Mutating a minibinder against a Bacillus response regulator

The surface we are covering belongs to a Bacillus response regulator, possibly just one domain of it. It offers an exposed strand edge, a helix bearing greasy side chains, and a small patch of sheet beyond that helix.

The target sequence is: MKVRIELDPSQDEVEIIIKTKEVTDEIQQILKIIEGGNVNQIVGVLNQQYYLLNLNDIYWFYTEERKVMAQTKKGSLEVKARLYELEEQLAAKRFARFSKSILANLGHVKSFEMSFSGSMCAHFSNGMKEYVSRKYVPLIKEALNIGGG

Our 71-residue starting binder is: DNEFKLISETDNEQYYEYIQRSNGKELTTTVRITKDDDGNYIIRIKFRNSGGGKISIQYILQVVIKILLVL

Modelled complex:
Amino acid sequence: MKVRIELDPSQDEVEIIIKTKEVTDEIQQILKIIEGGNVNQIVGVLNQQYYLLNLNDIYWFYTEERKVMAQTKKGSLEVKARLYELEEQLAAKRFARFSKSILANLGHVKSFEMSFSGSMCAHFSNGMKEYVSRKYVPLIKEALNIGGG
Amino acid sequence: DNEFKLISETDNEQYYEYIQRSNGKELTTTVRITKDDDGNYIIRIKFRNSGGGKISIQYILQVVIKILLVL
Repeated sequence: MKVRIELDPSQDEVEIIIKTKEVTDEIQQILKIIEGGNVNQIVGVLNQQYYLLNLNDIYWFYTEERKVMAQTKKGSLEVKARLYELEEQLAAKRFARFSKSILANLGHVKSFEMSFSGSMCAHFSNGMKEYVSRKYVPLIKEALNIGGG
Repeated sequence: DNEFKLISETDNEQYYEYIQRSNGKELTTTVRITKDDDGNYIIRIKFRNSGGGKISIQYILQVVIKILLVL
């Protein structure tokens, strides 16, 4: 089996070419993959291996050394995307920005704690904490539908 | 419509098209399956964004990986 990916110079067109000796009854399955391929999964990379990550297994995305990482139940994986692209893609999936460097899954936050400085600390279901920068606190309050915004 | 449509089918070629429209943007995906002279199947999947925006690498990687798992 041989796979080739071709991008045009403008990157508004992509071609994937797969050469294989057999295509059984799987053509309809391939079409369905393409129809649904943007919904509840993210591709992560760890040790040069590619993983399909379910959104429910991701606590947050963060930046590290010019890479975007996903913190998951089983560790951290690199995600081949910019943080702003993930924010746009996941806008309807209960992800929200905590800072310039963190996009968090609100579905995994158990509680929020306010500080005297006006920042927030989010307590996640995995026992970890992440901080919401002061600039983003109003947006988090609005996303949680907390009155007085 | 939110599914692939069979556009043409011959003994040696199947051609499908899927058009997604969102927020004034249109993404067209075509799938063409042919047989080469050695009896191999060639599956050509083409994505085109008519709005001129870049196609998501995450989406492409998802599609490739899921298809390879099926094959």

The binder's fourth strand pairs with the target's strand from D12 to T20. Its sheet lies against the target's helix from E26 to E35, and its own helix reaches the target's V43, Y50 and L52. The structures and the effect of every mutation come from computer prediction, not from measurement. Each candidate mutates the best binder so far, the incumbent, and is compared with it.

Candidate 1. With F4->Y and N49->R, predicted binding is weaker. The binder's F4 rests on the target's L31, I34 and E35, whereas tyrosine keeps only E35, perhaps because its hydroxyl suits that greasy spot poorly. Arginine also loses the backbone hydrogen bond to the target's D12, so either mutation could be responsible. The starting binder stays.

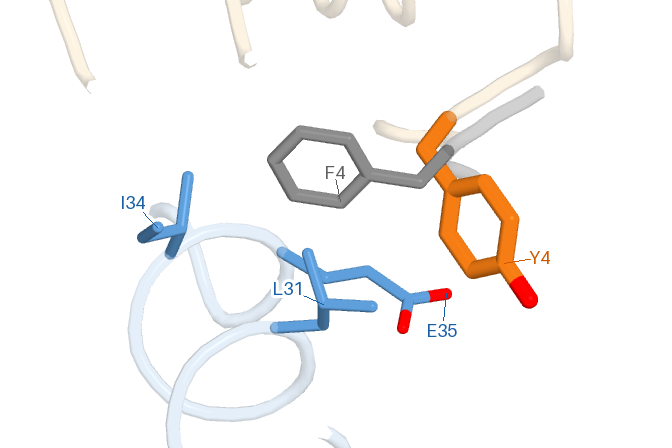
F4->Y beside the target's L31, I34 and E35, with the old side chain gray, the new one orange and target residues blue. Each close-up shows one of several predicted models, with close polar atoms joined by dashes; the text counts only contacts that most of the models share.

Candidate 2. Together, F4->L and Y59->I are expected to hurt. Leucine holds the target's L31 but loses I34 and the hydrogen bond to E35. The binder's Y59 lies over the target's G37 and N38 and bonds to the I34 backbone, while isoleucine only grazes N38. We keep neither.

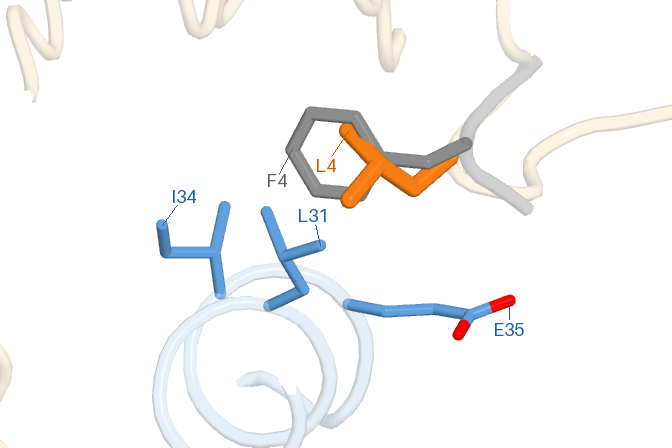
F4->L with the target's L31, I34 and E35.

Candidate 3. Here come Q20->H, Y41->V, L69->K and V70->I, and predicted binding is much weaker. Valine 41 preserves the backbone pairing with the target's T20 but lacks the ring's reach to E22 and V23. The binder's F4, though unchanged, slips off the target's L31 and I34. Isoleucine 70 adds the target's I30, while positions 20 and 69 make little contact either way. The incumbent stands.

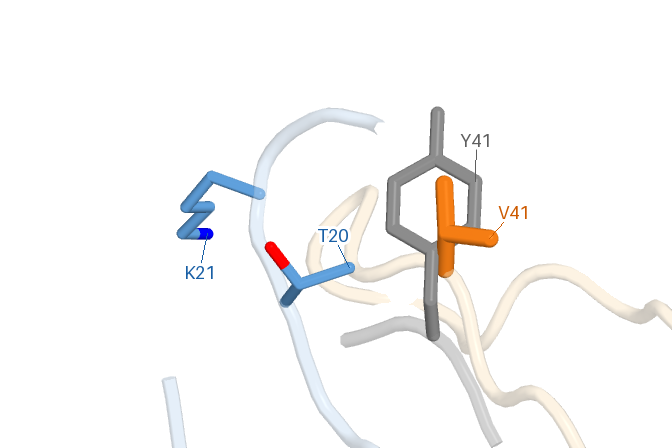
Y41->V near the target's T20 and K21, with the old binder laid onto the new pose.

Candidate 4. The pair N40->S and Y41->W is expected to help. Serine still touches the target's K19, and tryptophan keeps tyrosine's contacts with T20, E22 and V23, possibly covering them more fully with its broader ring. Nearby, the binder's D38 gains a salt bridge to the target's K19. We cannot divide the credit, and both mutations enter the new incumbent.

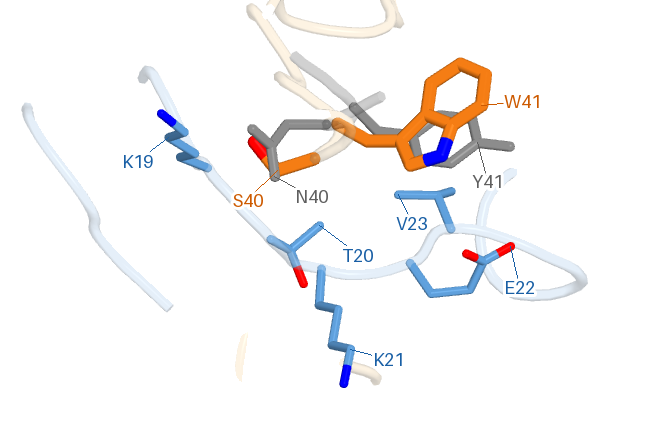
Y41->W and N40->S along the target's K19 to V23.

Candidate 5. Making K46->R and I65->M leaves predicted binding about the same. Arginine extends lysine's salt bridge with the target's E13 to E15 as well. Flexible methionine adds the target's Y51 to the V43, Y50 and L52 that isoleucine touches. The extra contacts bring no evident benefit, and we adopt neither mutation.

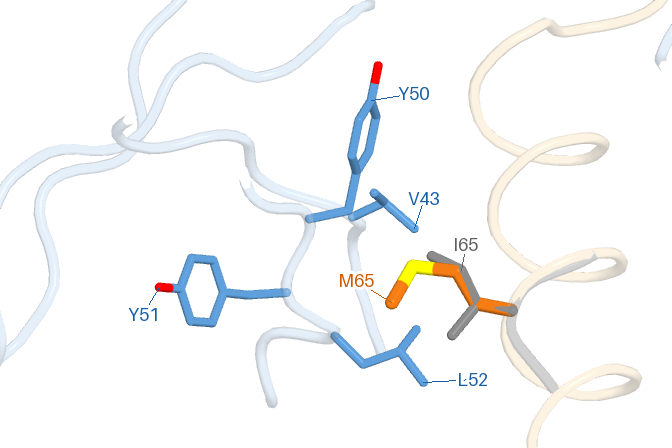
I65->M against the target's V43, Y50, Y51 and L52.

Candidate 6. Now K46->R comes with L68->A, and the prediction hardly moves. Arginine again bridges the target's E13 and E15. Alanine gives up leucine's packing on the target's M1 and V3, so that packing may be dispensable, unless arginine offsets its loss. We keep the incumbent.

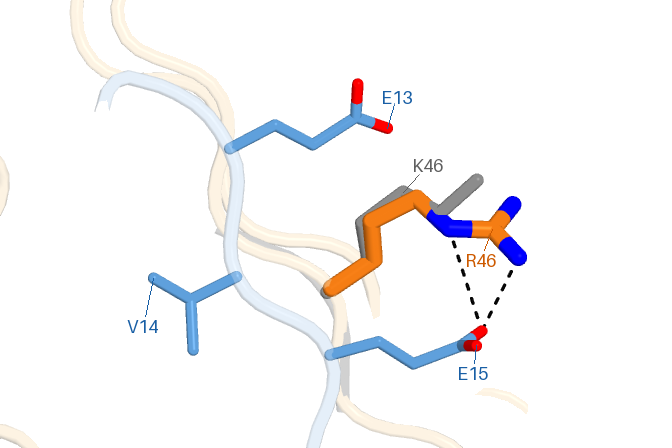
K46->R beside the target's E13, V14 and E15.

Candidate 7. Combining S40->V, F47->L, I55->V and I65->F is expected to hurt badly. Valine 55 retains the target's V14 but loses Q11, D12 and E13, and phenylalanine 65 loses V43. Positions 40 and 47 keep their contacts, yet the binder's D36 and D38 both let go of the target's K19. Both ends of the paired strand seem to loosen, and we discard the set.

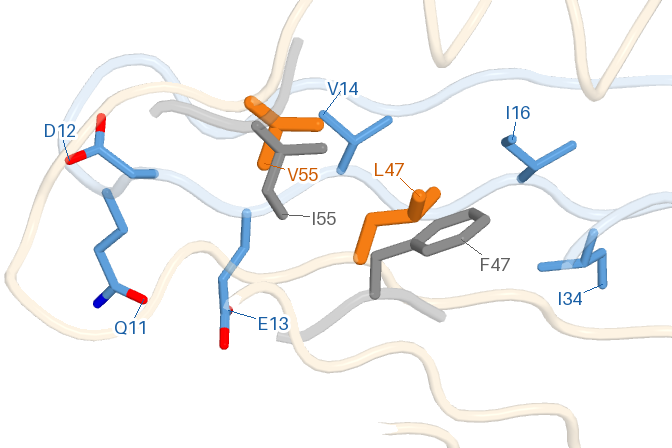
F47->L and I55->V by the target's Q11 to V14, I16 and I34.

Candidate 8. With E3->R and Q62->V, predicted binding is stronger. Arginine settles against the target's E35, which glutamate hardly reaches, and plausibly relieves a repulsion between like charges. Valine gives up a hydrogen bond to the target's Q41 backbone but adds packing on N38 and L52 alongside V43, suggesting that a compact nonpolar group suits this site. Either could account for the gain, and both join the incumbent.

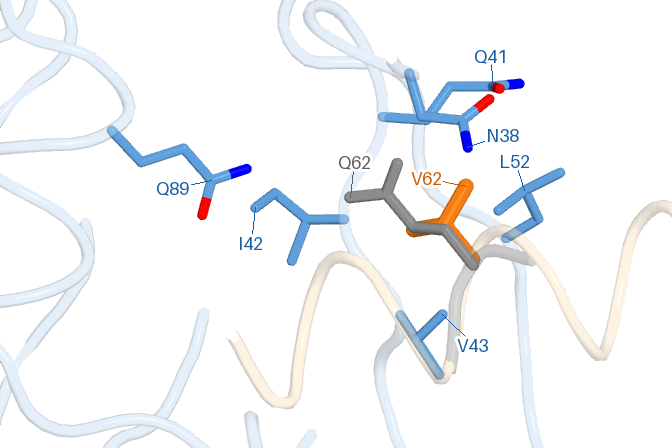
Q62->V among the target's N38, Q41, V43 and L52.

Candidate 9. Next are Q14->L and Y59->I, for which predicted binding is far weaker. Position 14 has little contact before or after. Isoleucine 59 again leaves the target's G37 and forfeits the bond to I34. Both candidates carrying it lose ground, which makes it a suspect, though it never appears alone. The incumbent remains.

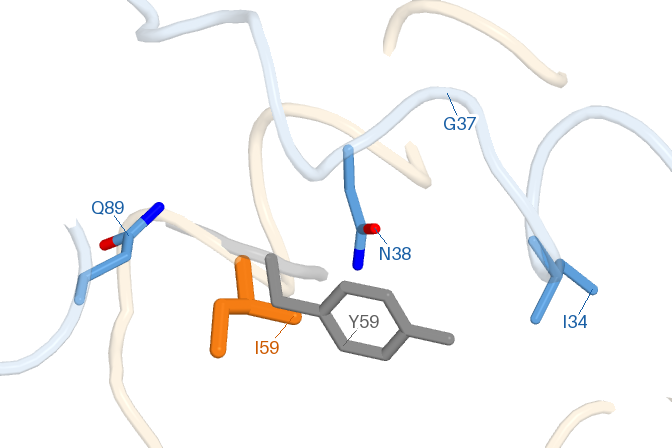
Y59->I near the target's I34, G37 and N38.

Candidate 10. Pairing K46->R with V70->I makes no appreciable difference to predicted binding. Arginine bridges the target's E13 and E15 once more. Isoleucine extends valine's packing on the target's E26 and Q29 to I30 and I33. The contacts do not explain why this brings no gain, and neither mutation is kept.

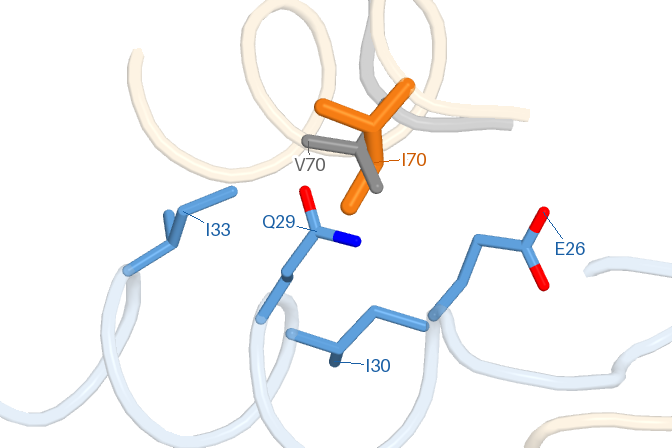
V70->I against the target's E26, Q29, I30 and I33.

Candidate 11. The set F4->T, D38->V, I55->V and I65->W is expected to hurt a great deal. Threonine hydrogen-bonds to the target's E35 but misses I34, and valine 38 cannot form a salt bridge to K19. Valine 55 again holds only the target's V14, while tryptophan, like phenylalanine before it, loses V43. Any of these could matter, and we carry none forward.

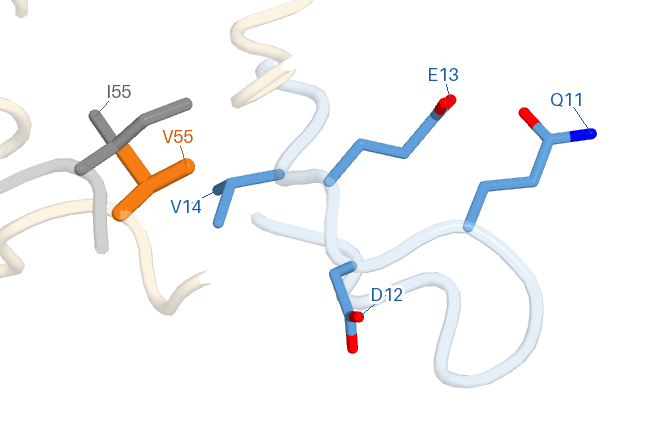
I55->V beside the target's Q11, D12, E13 and V14.

Candidate 12. Introducing Q20->R, Y59->L, I65->M and V70->I gives stronger predicted binding. Arginine reaches the backbone of the target's E35, where glutamine has no lasting contact. Leucine loses the bond to the target's I34 but, unlike isoleucine, stays on G37 and N38. Methionine adds the target's Y51 and L52, and isoleucine 70 adds I33. Those last two mutations appeared in neutral candidates earlier, which points tentatively to positions 20 and 59. All four enter the incumbent.

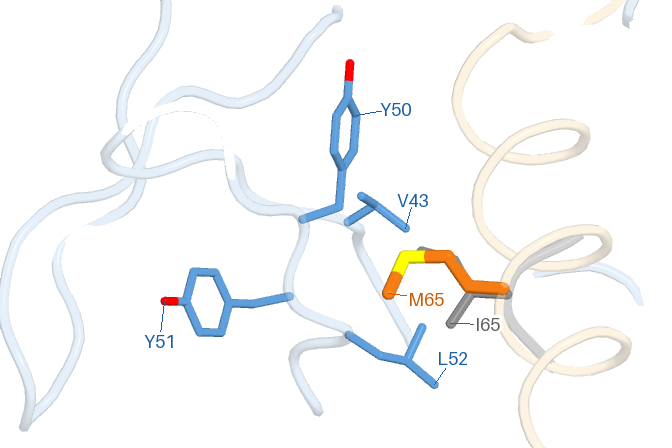
I65->M with the target's V43, Y50, Y51 and L52.

Candidate 13. After K54->R and I70->V, predicted binding is essentially unchanged. Arginine gains a hydrogen bond to the target's Q11 but approaches the like-charged R82, and these effects may cancel. Valine gives up the target's I33, so position 70 seems to accept either small branched residue. We stay with the incumbent.

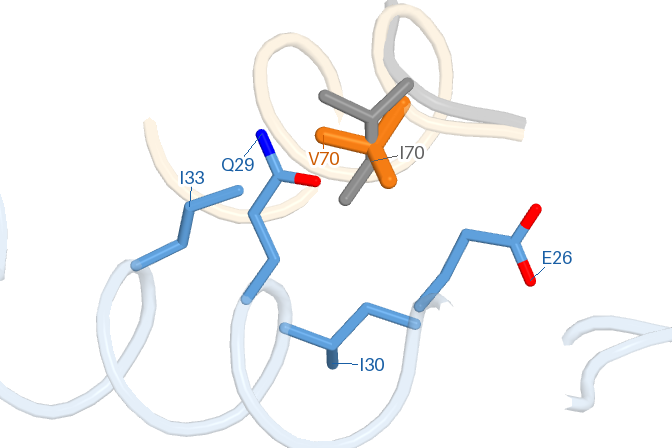
I70->V facing the target's E26, Q29, I30 and I33.

Candidate 14. Take V31->M, K46->V, K54->L and L59->V together, and predicted binding is much weaker. Methionine scarcely meets the target's L31, and the binder's F4 and Y16 lose it too. Valine 46 sacrifices the salt bridge to the target's E13, while position 54 stays out of contact. Valine 59 leaves the target's G37, as isoleucine does, hinting that branching next to the backbone fits poorly here. None is retained.

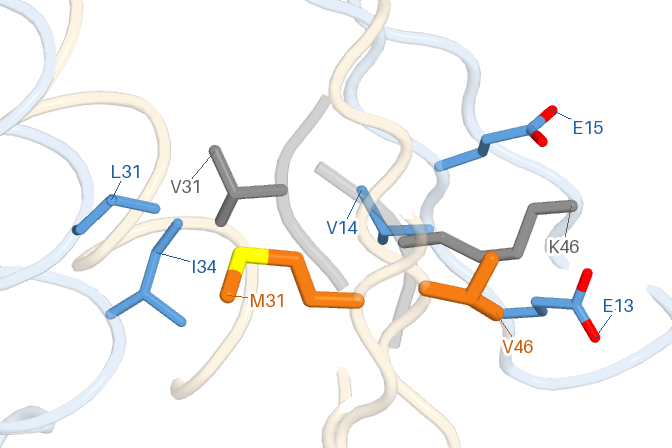
K46->V and V31->M with the target's E13, V14, E15, L31 and I34.

Candidate 15. We expect F47->D and R48->Y to hurt severely. Aspartate keeps the backbone bond to the target's V14 but abandons the ring's packing on I16 and I34, and a charge is probably costly in such nonpolar surroundings. Tyrosine does touch the target's E13, but the binder's F4 and Y16 again leave L31. The incumbent holds.

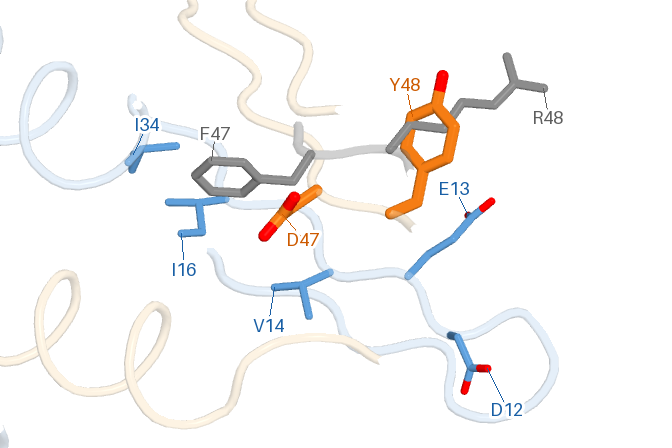
F47->D and R48->Y by the target's D12, E13, V14, I16 and I34.

Candidate 16. For I33->L, L59->T, L61->F and L71->H, predicted binding is far weaker. Leucine 33 adds the target's V23, and phenylalanine adds K80. Threonine trades packing on the target's G37 and N38 for a hydrogen bond to N38, and histidine trades packing on T20 and E26 for a bond to E26. These polar contacts may be poor substitutes for nonpolar cover. We drop all four.

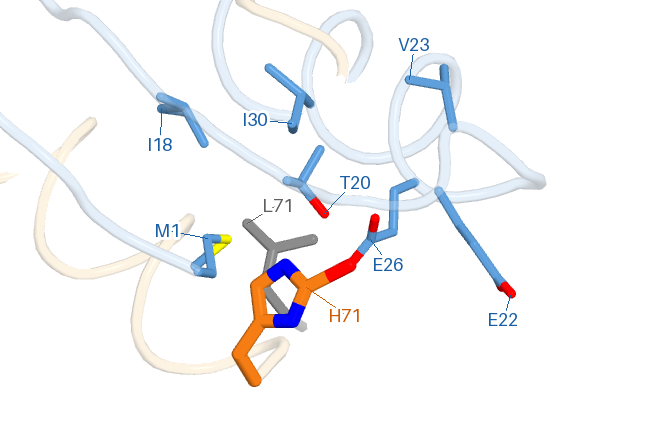
L71->H among the target's M1, T20, E26 and I30.

Candidate 17. The mutations V62->K and I70->Y are expected to hurt greatly. Lysine bonds to the target's backbone at N38 and Q41 but loses L52, and tyrosine shifts from E26 to I30. Elsewhere, the binder's L59 leaves the target's G37 and its W41 leaves E22. The larger side chains may nudge the binder out of position, and we keep the incumbent.

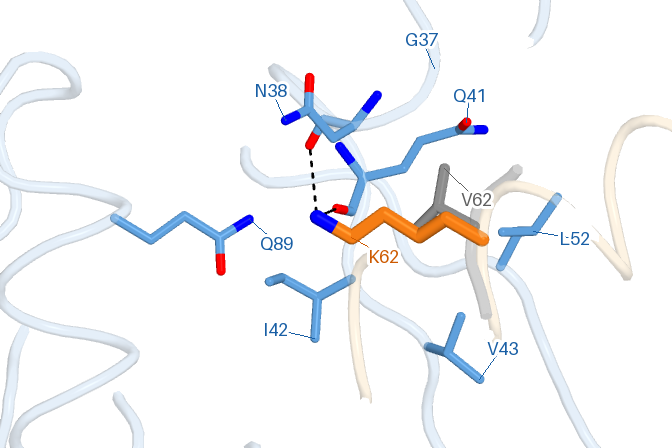
V62->K near the target's N38, Q41, I42, V43 and L52.

Candidate 18. With F4->H and D36->W, predicted binding becomes much weaker. Histidine, a smaller and more polar ring, only brushes the target's E35 and loses L31 and I34. Tryptophan removes a salt bridge to the target's K19 and finds no stable partner. The binder's Y16 and V31 also come off the target's helix. Neither mutation stays.

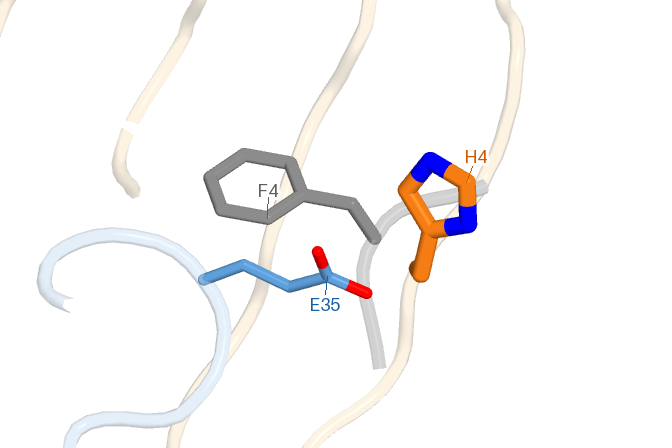
F4->H by the target's E35, with the old binder laid onto the new pose.

Candidate 19. Changing R3->E, F47->Y, L59->S and K66->L is expected to hurt heavily. No reliable pose emerges, so we cannot read the new contacts. The old side chains touch the target's E35, I16 and I34, G37 and N38, and Q41 and L52, respectively, so several parts of the interface are put at risk together. The incumbent is unchanged.

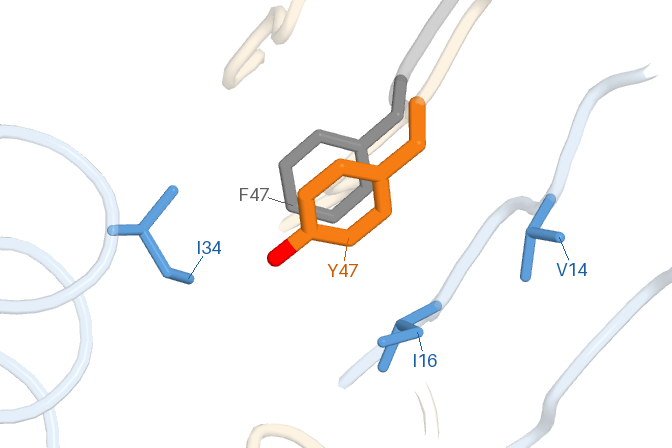
F47->Y with the target's V14, I16 and I34.

The best design overall is candidate 12, which carries E3->R, Q20->R, N40->S, Y41->W, Y59->L, Q62->V, I65->M and V70->I. Its predicted binding is far stronger than the starting binder's, and its interface is modelled with confidence.

Its sequence is: DNRFKLISETDNEQYYEYIRRSNGKELTTTVRITKDDDGSWIIRIKFRNSGGGKISIQLILVVVMKILLIL

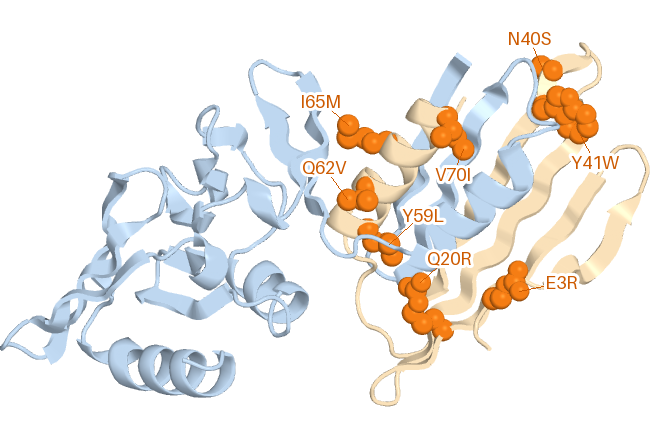
The final complex, with the target pale blue, the binder pale orange and side chains that differ from the start as orange spheres.

So what does this target want? Remembering that the mutations always come in groups, the predictions favor a strand that pairs with the target's D12 to T20, with a large aromatic at binder position 41 and isoleucine at 55 near its ends. They favor phenylalanine at binder positions 4 and 47 to cover the target's L31, I34 and I16. Acidic residues at binder positions 36 and 38 suit the target's K19, and arginines at 3 and 20 suit its E35.

On the binder's helix, the predictions favor leucine at 59 over the target's G37 and N38, compact valine at 62, methionine or isoleucine at 65 against the target's V43 and Y50, and valine or isoleucine at 70. They argue against beta-branched or small polar residues at 59, bulky rings at 65 or 70, and charges at 47 or 62. Extra salt bridges from binder position 46 offer no predicted gain, and new hydrogen bonds are best not bought by giving up nonpolar packing.